# Designing a minibinder against a stage 0 sporulation protein A homolog

The target is a stage 0 sporulation protein A homolog from Eubacteriales, possibly just one domain of it. Its site combines helices, strands and loops, with hydrophobic side chains lying among charged ones.

Target sequence: MIYQIGICDDENSTCSELESIIMDYFKIAGLNVQLNVWNCAEDFMRDIPAKVDVDILFLDIEMPDYNGIYVGEYIRNDINNDNMHIIYVSSKTNYAMELFKIHPYDFIIKPIDKEKVIKNVSKLLELDEQDNRFFVYEYNRIKNKIHYGDIVYFESDRKHIKIICSDGTEKMFVGKLKELIDKLPFSYAMAAQSFVINIRHVKICKKNSCIMDNGTCINIGRKYKDAFNIKMIEYNKHGGNG

Starting binder: MSEEEKRQKKLIARTQELFDEAKDEAFEYYDKHKDEEDFSKSMYLAYLRKLYDAGGEELKKEFE

A model of the two together, with the target as the first chain:
């Protein structure tokens, strides 16, 4: 997973300072980041709808072409993105009341306080980790969530996927395992065309099968054996949660 | 310092205070609820945005 962070500020020194703080933080945290820098609002607004997703944007208010409030309104109203976390950075603001309507995550007065930058980024990553603890699915127009630790395995059944839970319950939604596996935490592995298992729930791993801690025996398909074994080694190497 | 410069200095300081107060309250909300099965990122952010909406109205009343 690569986290997308943007900086939109016409001052190169501010961009360089933020870039340094962010790159150092992600290096220490052991996480991947893609950092994109725009020195004017026009270039940012041109790029965002079509070319670059941004999870967290550090946005200057005082820019020569368009001010940061206009950019914030563009993000929220024109492209309808309520998920982008905007952190305004400014030495002053004549637009204080308008800031609150944009629903930014935070407002930072220049000069840049390294601790404030790190606190904002780390909390937003922690919140993403909170949501990543749950598998979210929709069935019959009802949204549901199950903690990833409570799922033993997924099993495909024609156009449906069954969710086999550690409490003995089964849930179901429309989907395909091939598309699902790319969205799952790294503790999940394809065991066969019709099975994705949670490695945390493997009790015994045999050459051609796994016994899950709920008692189910799942055979490892011939096509999946090499990748499955690599995944098991990687999972055990990282202590179980990645 | 001119009267307008004094007003802007107070406005910036009050704005930052309102953001900080909202963030502190939202952190308390997060700490209280973070281990609940039905708690999510969207619930935290919705709460924070509600606090920001109230802060914006308070700022408007004080400076308009």
């Amino acid at each position: 997973m690569i986290y997308q962070i943007g900086i939109c500020d016409d001052e190169n020194s501010t961009c360089s300072e933020l870039e340094s703080i962010i790159m150092d933080y992600f290096k220490i945290a052991g996480l991947n980041v893609q950092l994109n820098v725009w020195n004017c609002a026009e270039d940012f607004m041109r790029d965002i709808p079509a070319k670059v997703d941004v999870d967290i944007l550090f946005l200057d208010i005082e820019m020569p072409d368009y001010n940061g409030i206009y950019v914030g309104e563009y993000i929220r109203n024109d492209i309808n993105n309520d998920n982008m976390h905007i952190i305004y950075v400014s030495s002053k603001t004549n637009y204080a009341m308008e800031l609150f309507k944009i629903h930014p995550y935070d407002f930072i007065i220049k000069p840049i306080d390294k601790e404030k930058v790190i606190k904002n980024v780390s909390k937003l990553l922690e919140l993403d980790e909170q949501d990543n603890r749950f598998f979210v699915y929709e069935y019959n127009r009802i949204k549901n969530k199950i903690h990833y630790g409570d799922i033993v395995y997924f099993e495909s059944d024609r156009k449906h996927i069954k969710i086999i839970c550690s409490d003995g319950t089964e849930k179901m939604f429309v989907g395909k395992l091939k598309e699902l596996i790319d969205k799952l935490p790294f503790s999940y592995a394809m065991a066969a065309q019709s099975f994705v298992i949670n490695i945390r729930h493997v009790k015994i791993c045999k050459k051609n099968s796994c016994i899950m801690d709920n008692g189910t025996c799942i055979n490892i398909g011939r096509k999946y054996k090499d990748a499955f074994n690599i995944k098991m080694i990687e999972y055990n190497k990282h202590g179980g949660n990645g | 310092m001119s009267e307008e410069e004094k007003r802007q200095k107070k406005l910036i300081a009050r704005t930052q205070e309102l953001f900080d107060e909202a963030k502190d309250e939202a952190f308390e909300y997060y700490d209280k609820h973070k281990d609940e099965e039905d708690f999510s990122k969207s619930m935290y952010l919705a709460y924070l945005r509600k606090l920001y909406d109230a802060g914006g109205e308070e700022l408007k009343k004080e400076f308009e």

The binder has 64 residues, forming two helices joined by a loop. Every residue numbered above 64 here belongs to the target. All structures and binding outcomes below are computed, not measured. Each step makes several replacements in the running best and is judged against it.

## The first helix and the hydrophobic patch

Step 1. Is predicted binding diminished in the L11F, Q16V, F39Q variant?

Result: Yes, diminished. F11 adds target M97 to leucine's contact with A96, but V16 only grazes I109, where glutamine rested, and Q39 gives up the loop's contact with Q130. Y30 also loses E126. These losses seem to outweigh the gain.

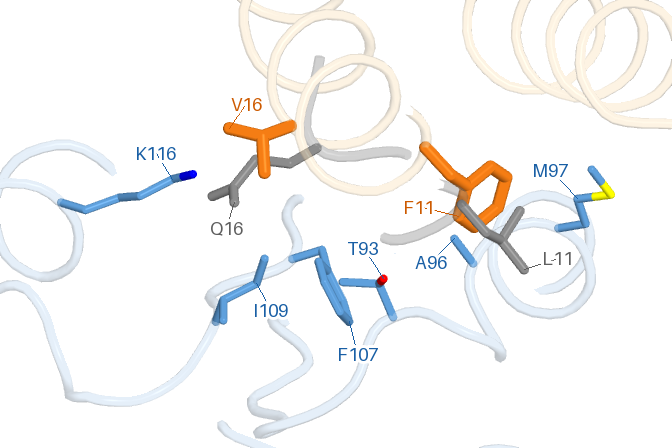
L11F and Q16V near target A96, M97 and I109, with old side chains gray, new ones orange and target residues blue. Here and below, any dashes link polar atoms that lie close in one sampled model; only those that persist from model to model count as bonds in the text.

Step 2. Say whether Q8M, F19L, D38E and R49L together hurt or help predicted binding.

Result: They hurt greatly, leaving no reliable model of the complex. Binder F19 normally lies against target L99, F100, P104, D106 and F107, a patch that leucine may fill poorly. Losing R49's hydrogen bond to the D82 backbone could also matter.

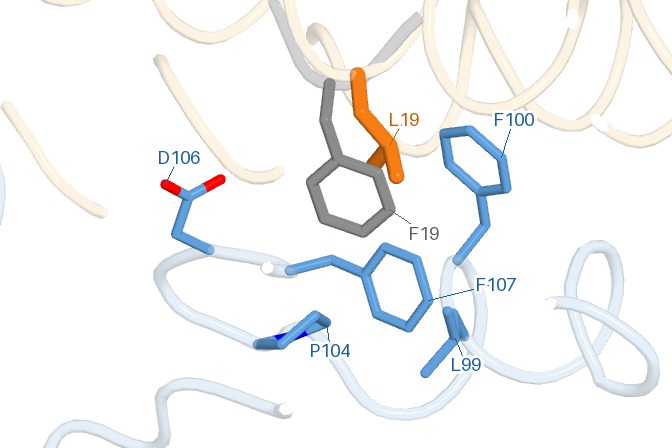
F19L beside target L99, F100, P104 and F107.

Step 3. Is the F19D, L59M version predicted to bind better than the running best?

Result: No, far worse, and its placement is uncertain. Aspartate brings a charge to a largely hydrophobic patch, close to acidic target D106. That is a likelier cause than the mild change at binder L59, though neither is tested alone.

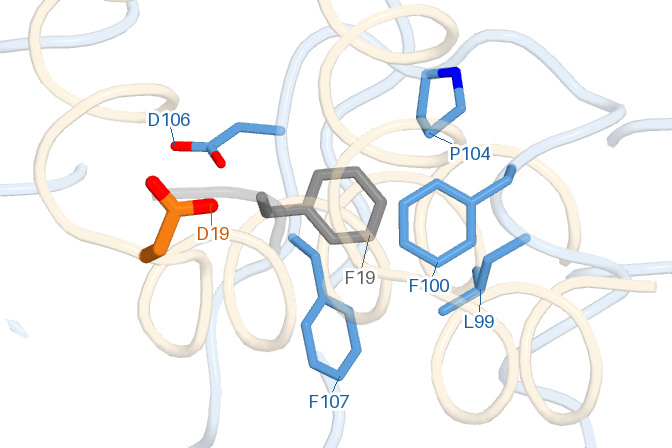
F19D, laid onto the earlier design's pose, beside target F100, D106 and F107.

Step 4. Does the F19W, Y30R, F39Y, L59Q variant have diminished predicted binding?

Result: Yes, greatly, with no dependable pose. Binder Y30 normally hydrogen-bonds to target E126 and leans on L127, while L59 covers A96, M97 and F100. Both become more polar as position 19 grows, so the cause stays open.

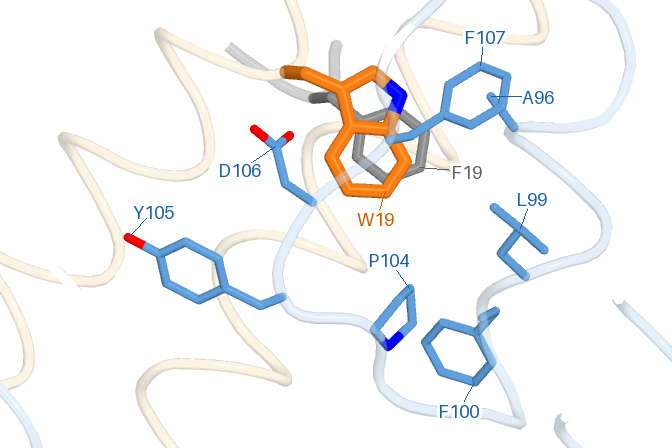
F19W among target L99, F100, P104 and F107.

## The target's helices and the surface around Y105

Step 5. Do Y30K, Y44Q, R49E and E64D hurt or help predicted binding?

Result: They hurt badly, and the binder cannot be placed with confidence. Both tyrosines lie against target L127, and flexible polar side chains probably cover it less well than rings. R49E also reverses a charge beside H103; E64 has no lasting contact to lose.

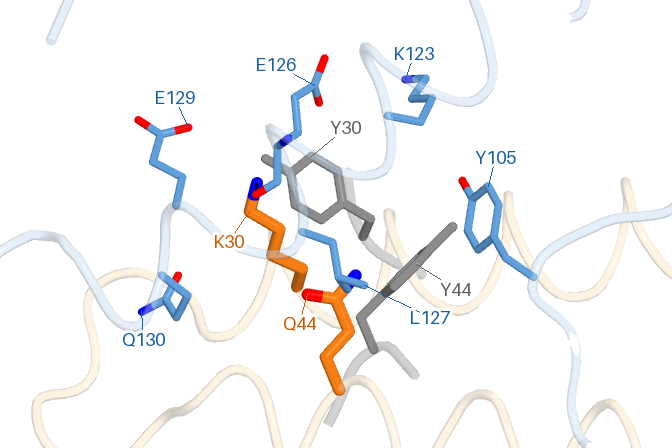
Y30K and Y44Q near target E126 and L127.

Step 6. Is the F27W, L59Y version a better predicted binder than the running best?

Result: Yes, it is better. W27 keeps phenylalanine's contact with target K123, leaves K119 and adds a hydrogen bond to Y105, which an indole NH allows. Y59 touches the same residues as leucine. The contacts point toward W27 without isolating it, and both replacements carry forward.

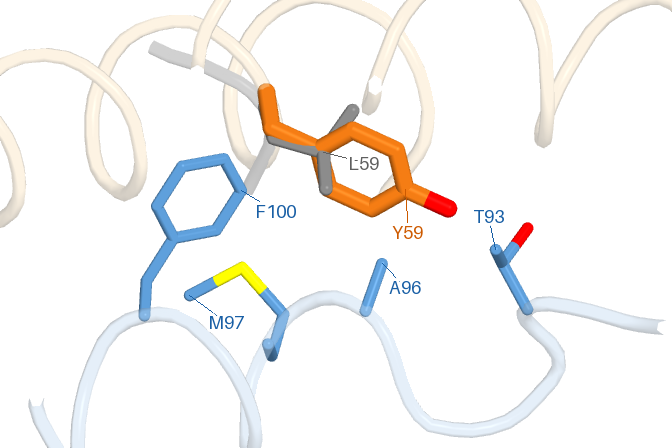
L59Y against target A96, M97 and F100.

Step 7. Is predicted binding diminished by K23H, L45F and Y59L?

Result: No; it is enhanced. H23 trades lysine's salt bridge with target D106 and hydrogen bond to N120 for hydrogen bonds to D106 and the Y105 backbone. F45 adds Y105 and L124 to leucine's H85 and L127, suggesting room for a ring. W27 loses its hydrogen bond but reaches E126 and L127, and D20 pairs with K116. This becomes the running best, with leucine back at 59.

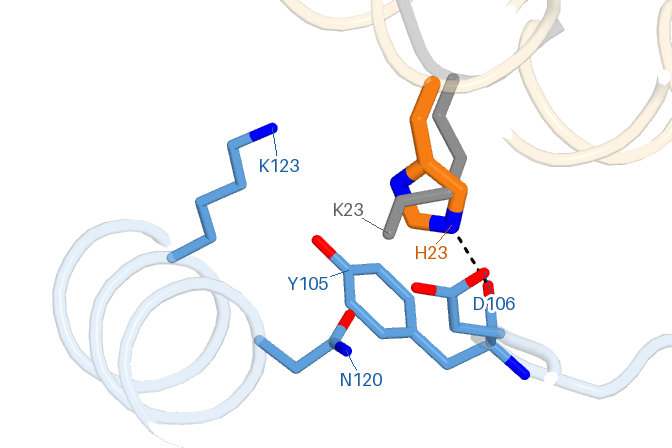
K23H beside target Y105, D106 and N120.

Step 8. Say whether D20M, Y30I, Y44F and L59Y hurt or help predicted binding.

Result: They hurt greatly. M20 abandons the salt bridge with target K116, I30 loses the hydrogen bond to E126, and F44 loses the one to Y105. Y59 reaches F100 and has already appeared in an improved design, so the missing polar groups are the likelier explanation.

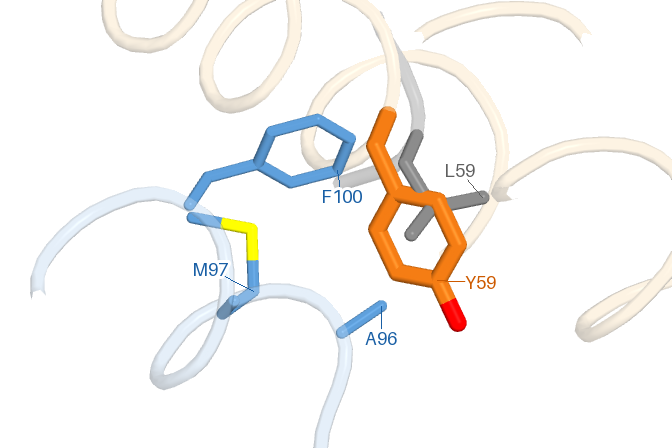
L59Y next to target A96, M97 and F100.

## Along the target strand from D106 to I109

Step 9. Is the I12V, Q16D, H23Q, Y52F version predicted to outdo the running best?

Result: No, they are on par, and the running best stays. V12 exchanges target T93 for F107, and D16 gains a salt bridge with K116. Q23 preserves histidine's bond to the Y105 backbone, while F52, lacking a hydroxyl, loses its own. Gains and losses may cancel.

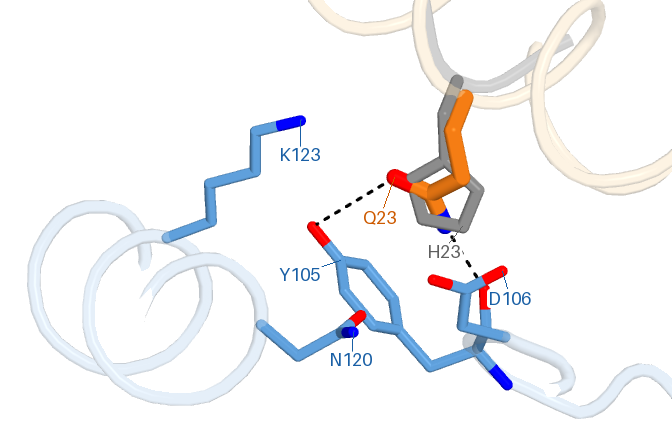
H23Q beside target Y105 and D106.

Step 10. Is predicted binding diminished in the Q8N, F19W variant?

Result: Yes, diminished. N8 loses an already faint touch on target T93 and N94. W19 adds L99, but binder I12, T15 and L18 lose I109, F107 and F100, respectively. The larger ring may push its own helix away.

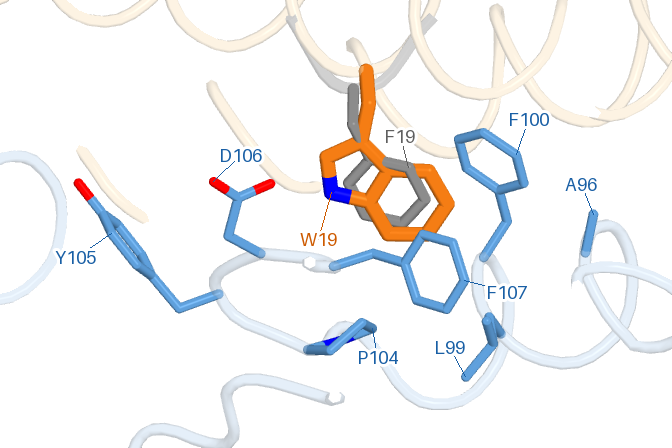
F19W near target L99, F100 and F107.

Step 11. Do Q8D, I12M and F19M hurt or help predicted binding?

Result: Neither, and none is kept. D8 and M12 have the same partners as before. M19 lets go of target P104 and D106 but holds F100 and F107, so a flexible hydrophobic side chain appears adequate in this combination.

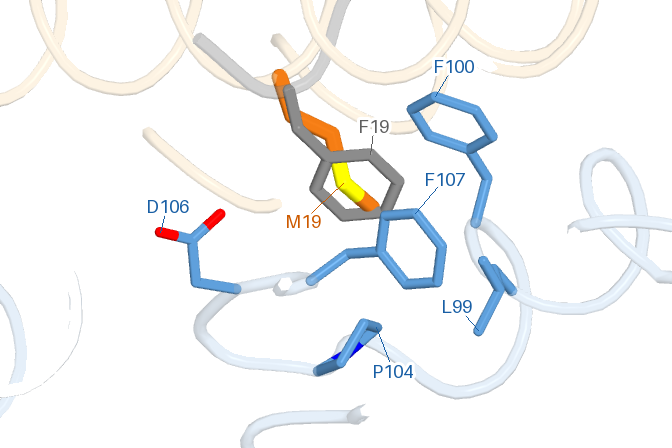
F19M against target F100 and F107.

Step 12. Is the L48R, E64K version a better predicted binder than the running best?

Result: No, it is far poorer. R48 keeps leucine's contact with target Y105 and adds a hydrogen bond to its backbone, but binder Y44 loses Y105 altogether. K64 drops glutamate's contact with M97. Burying arginine's charge may cost more than its new bond repays.

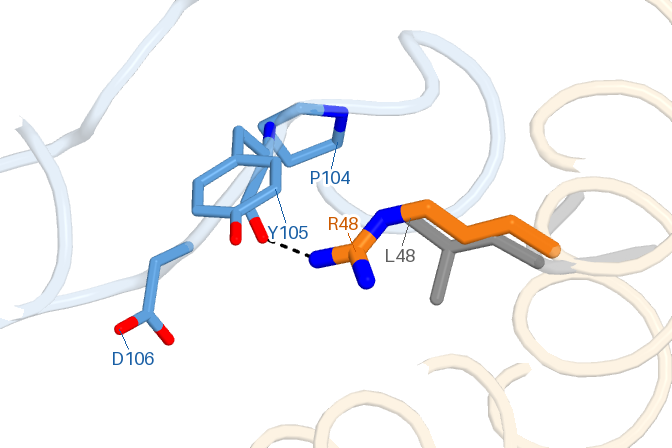
L48R beside target P104, Y105 and D106, with the old binder laid onto the new pose.

Step 13. Is predicted binding diminished by Q8D, L11A, Q16R and K32E?

Result: No; it is enhanced, and all four carry forward. Where glutamine rested on target I109, R16 forms a salt bridge with D106 and lies along F107, hydrogen-bonding to its backbone, despite the positive K116 nearby. D8 settles against T93 and N94. The smaller A11 only brushes A96, which I12 now reaches, and E32 makes no steady contact. R16 looks the main contributor, but is not isolated.

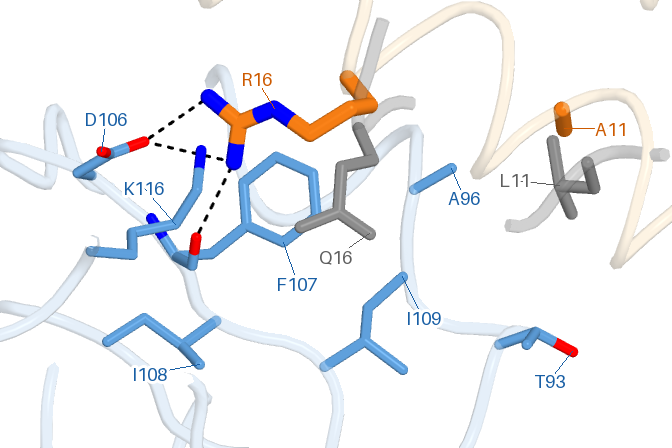
Q16R and L11A near target A96, D106, F107 and K116.

Step 14. Say whether D8Q, A11I, E32K and F45L hurt or help predicted binding.

Result: They hurt. L45 keeps only target H85, giving up Y105, L124 and L127, which supports the case for a ring here. Q8 loosens from T93 and N94, and I11, though larger than alanine, still just skims A96. Position 32 remains off the interface.

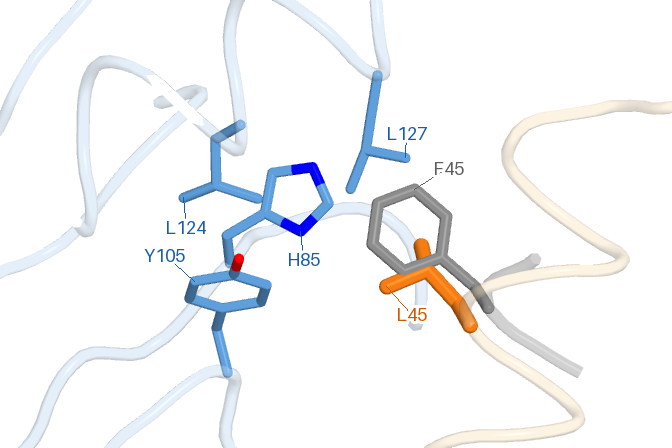
F45L near target H85, Y105, L124 and L127.

Step 15. Is the R16A, D53P, K60R version predicted to bind better than the running best?

Result: No, far worse. A16 touches target I109 but cannot reproduce arginine's bonds to D106 and F107. P53 loses the hydrogen bond to H103 and may distort the second helix. R60's closer contact with M97 does not compensate.

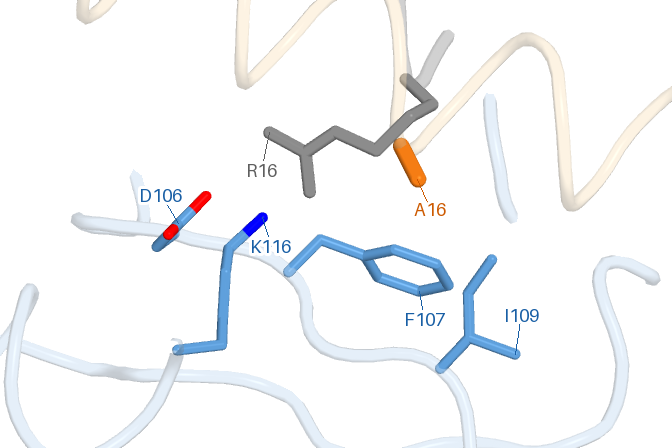
R16A near target D106, F107 and I109.

## The binder's loop and first helix

Step 16. Is predicted binding diminished in the F19M, E37V variant?

Result: Yes, greatly, and no trustworthy pose emerges. Methionine was tolerated at 19 in step 11, which casts suspicion on V37, although the surrounding design has changed. E37's hydrogen bond with target K145 involves backbone, so the contacts alone do not explain the result; valine might reshape the loop.

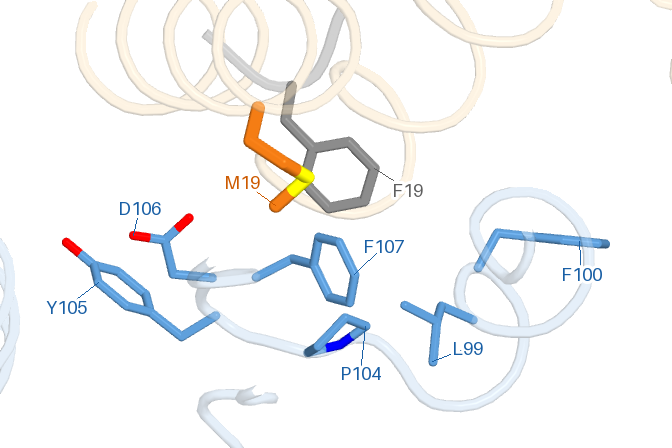
F19M near target F100, P104 and F107.

Step 17. Do W27E and K34S hurt or help predicted binding?

Result: They hurt. E27 gains a salt bridge with target K123 but loses tryptophan's coverage of E126 and L127, while S34 all but releases Q130. An exposed ion pair is probably a poor exchange for that packing.

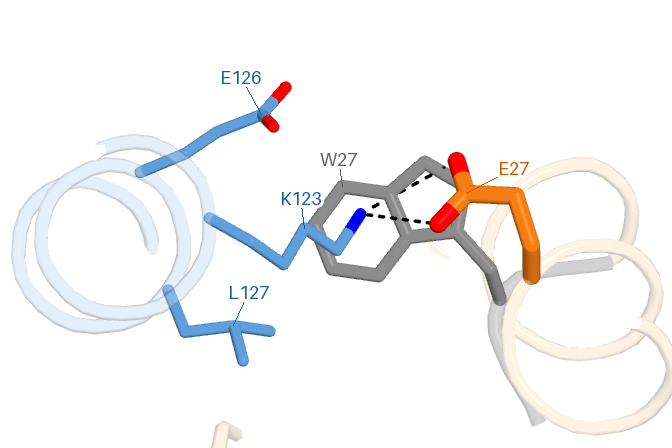
W27E beside target K123, E126 and L127.

Step 18. Is the F19Y, Y30V, E37A, D53E version a better predicted binder than the running best?

Result: No, it is far poorer. Y19 keeps phenylalanine's partners, but V30 loses target E126 and Q130, retaining only L127. A37 loses the bond with K145, and E53, despite its unchanged charge, no longer bonds to H103. Any of these could contribute.

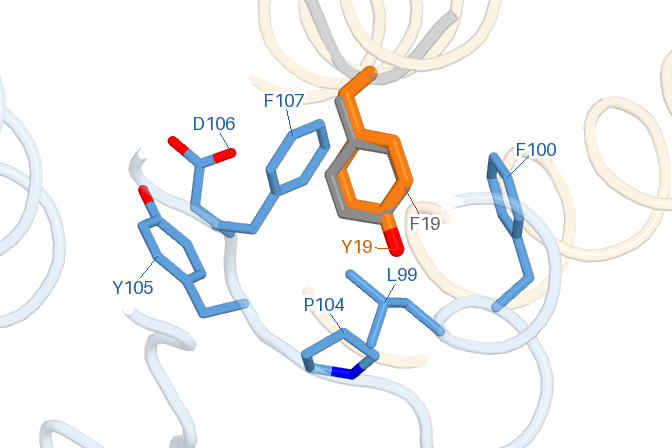
F19Y among target F100, P104, D106 and F107.

## The whole interface

The best design is that of step 13, predicted to bind far better than the start, with a confidently modelled interface. It carries Q8D, L11A, Q16R, K23H, F27W, K32E and L45F.

Final binder: MSEEEKRDKKAIARTRELFDEAHDEAWEYYDEHKDEEDFSKSMYFAYLRKLYDAGGEELKKEFE

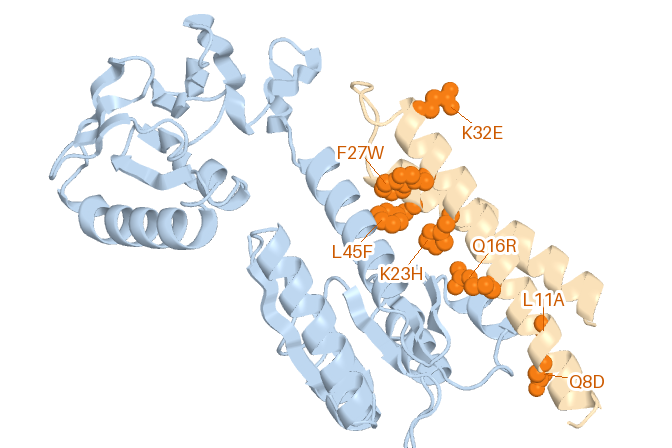
The final complex, with the target pale blue, the binder pale orange and side chains that differ from the start as orange spheres.

Since no replacement is tested alone, advice on each position is an inference. The predictions favor phenylalanine at binder position 19 against target F100 and F107, with I12, T15, L18 and L59 covering the surrounding patch. They favor rings at 27, 30, 44 and 45 around target L127, and leucine at 48 against Y105.

Around this packing, they favor polar groups that reach specific partners: R16 to target D106 and F107, D20 to K116, H23 or perhaps glutamine to the Y105 backbone, Y30 to E126 and D53 to H103. The loop is best left with K34 and E37, facing Q130 and K145.

They disfavor charge at 19 or 48, extra bulk at 19, proline at 53 and removing the tyrosine at 30. A new salt bridge or hydrogen bond does not appear worth having when it costs the packing around it.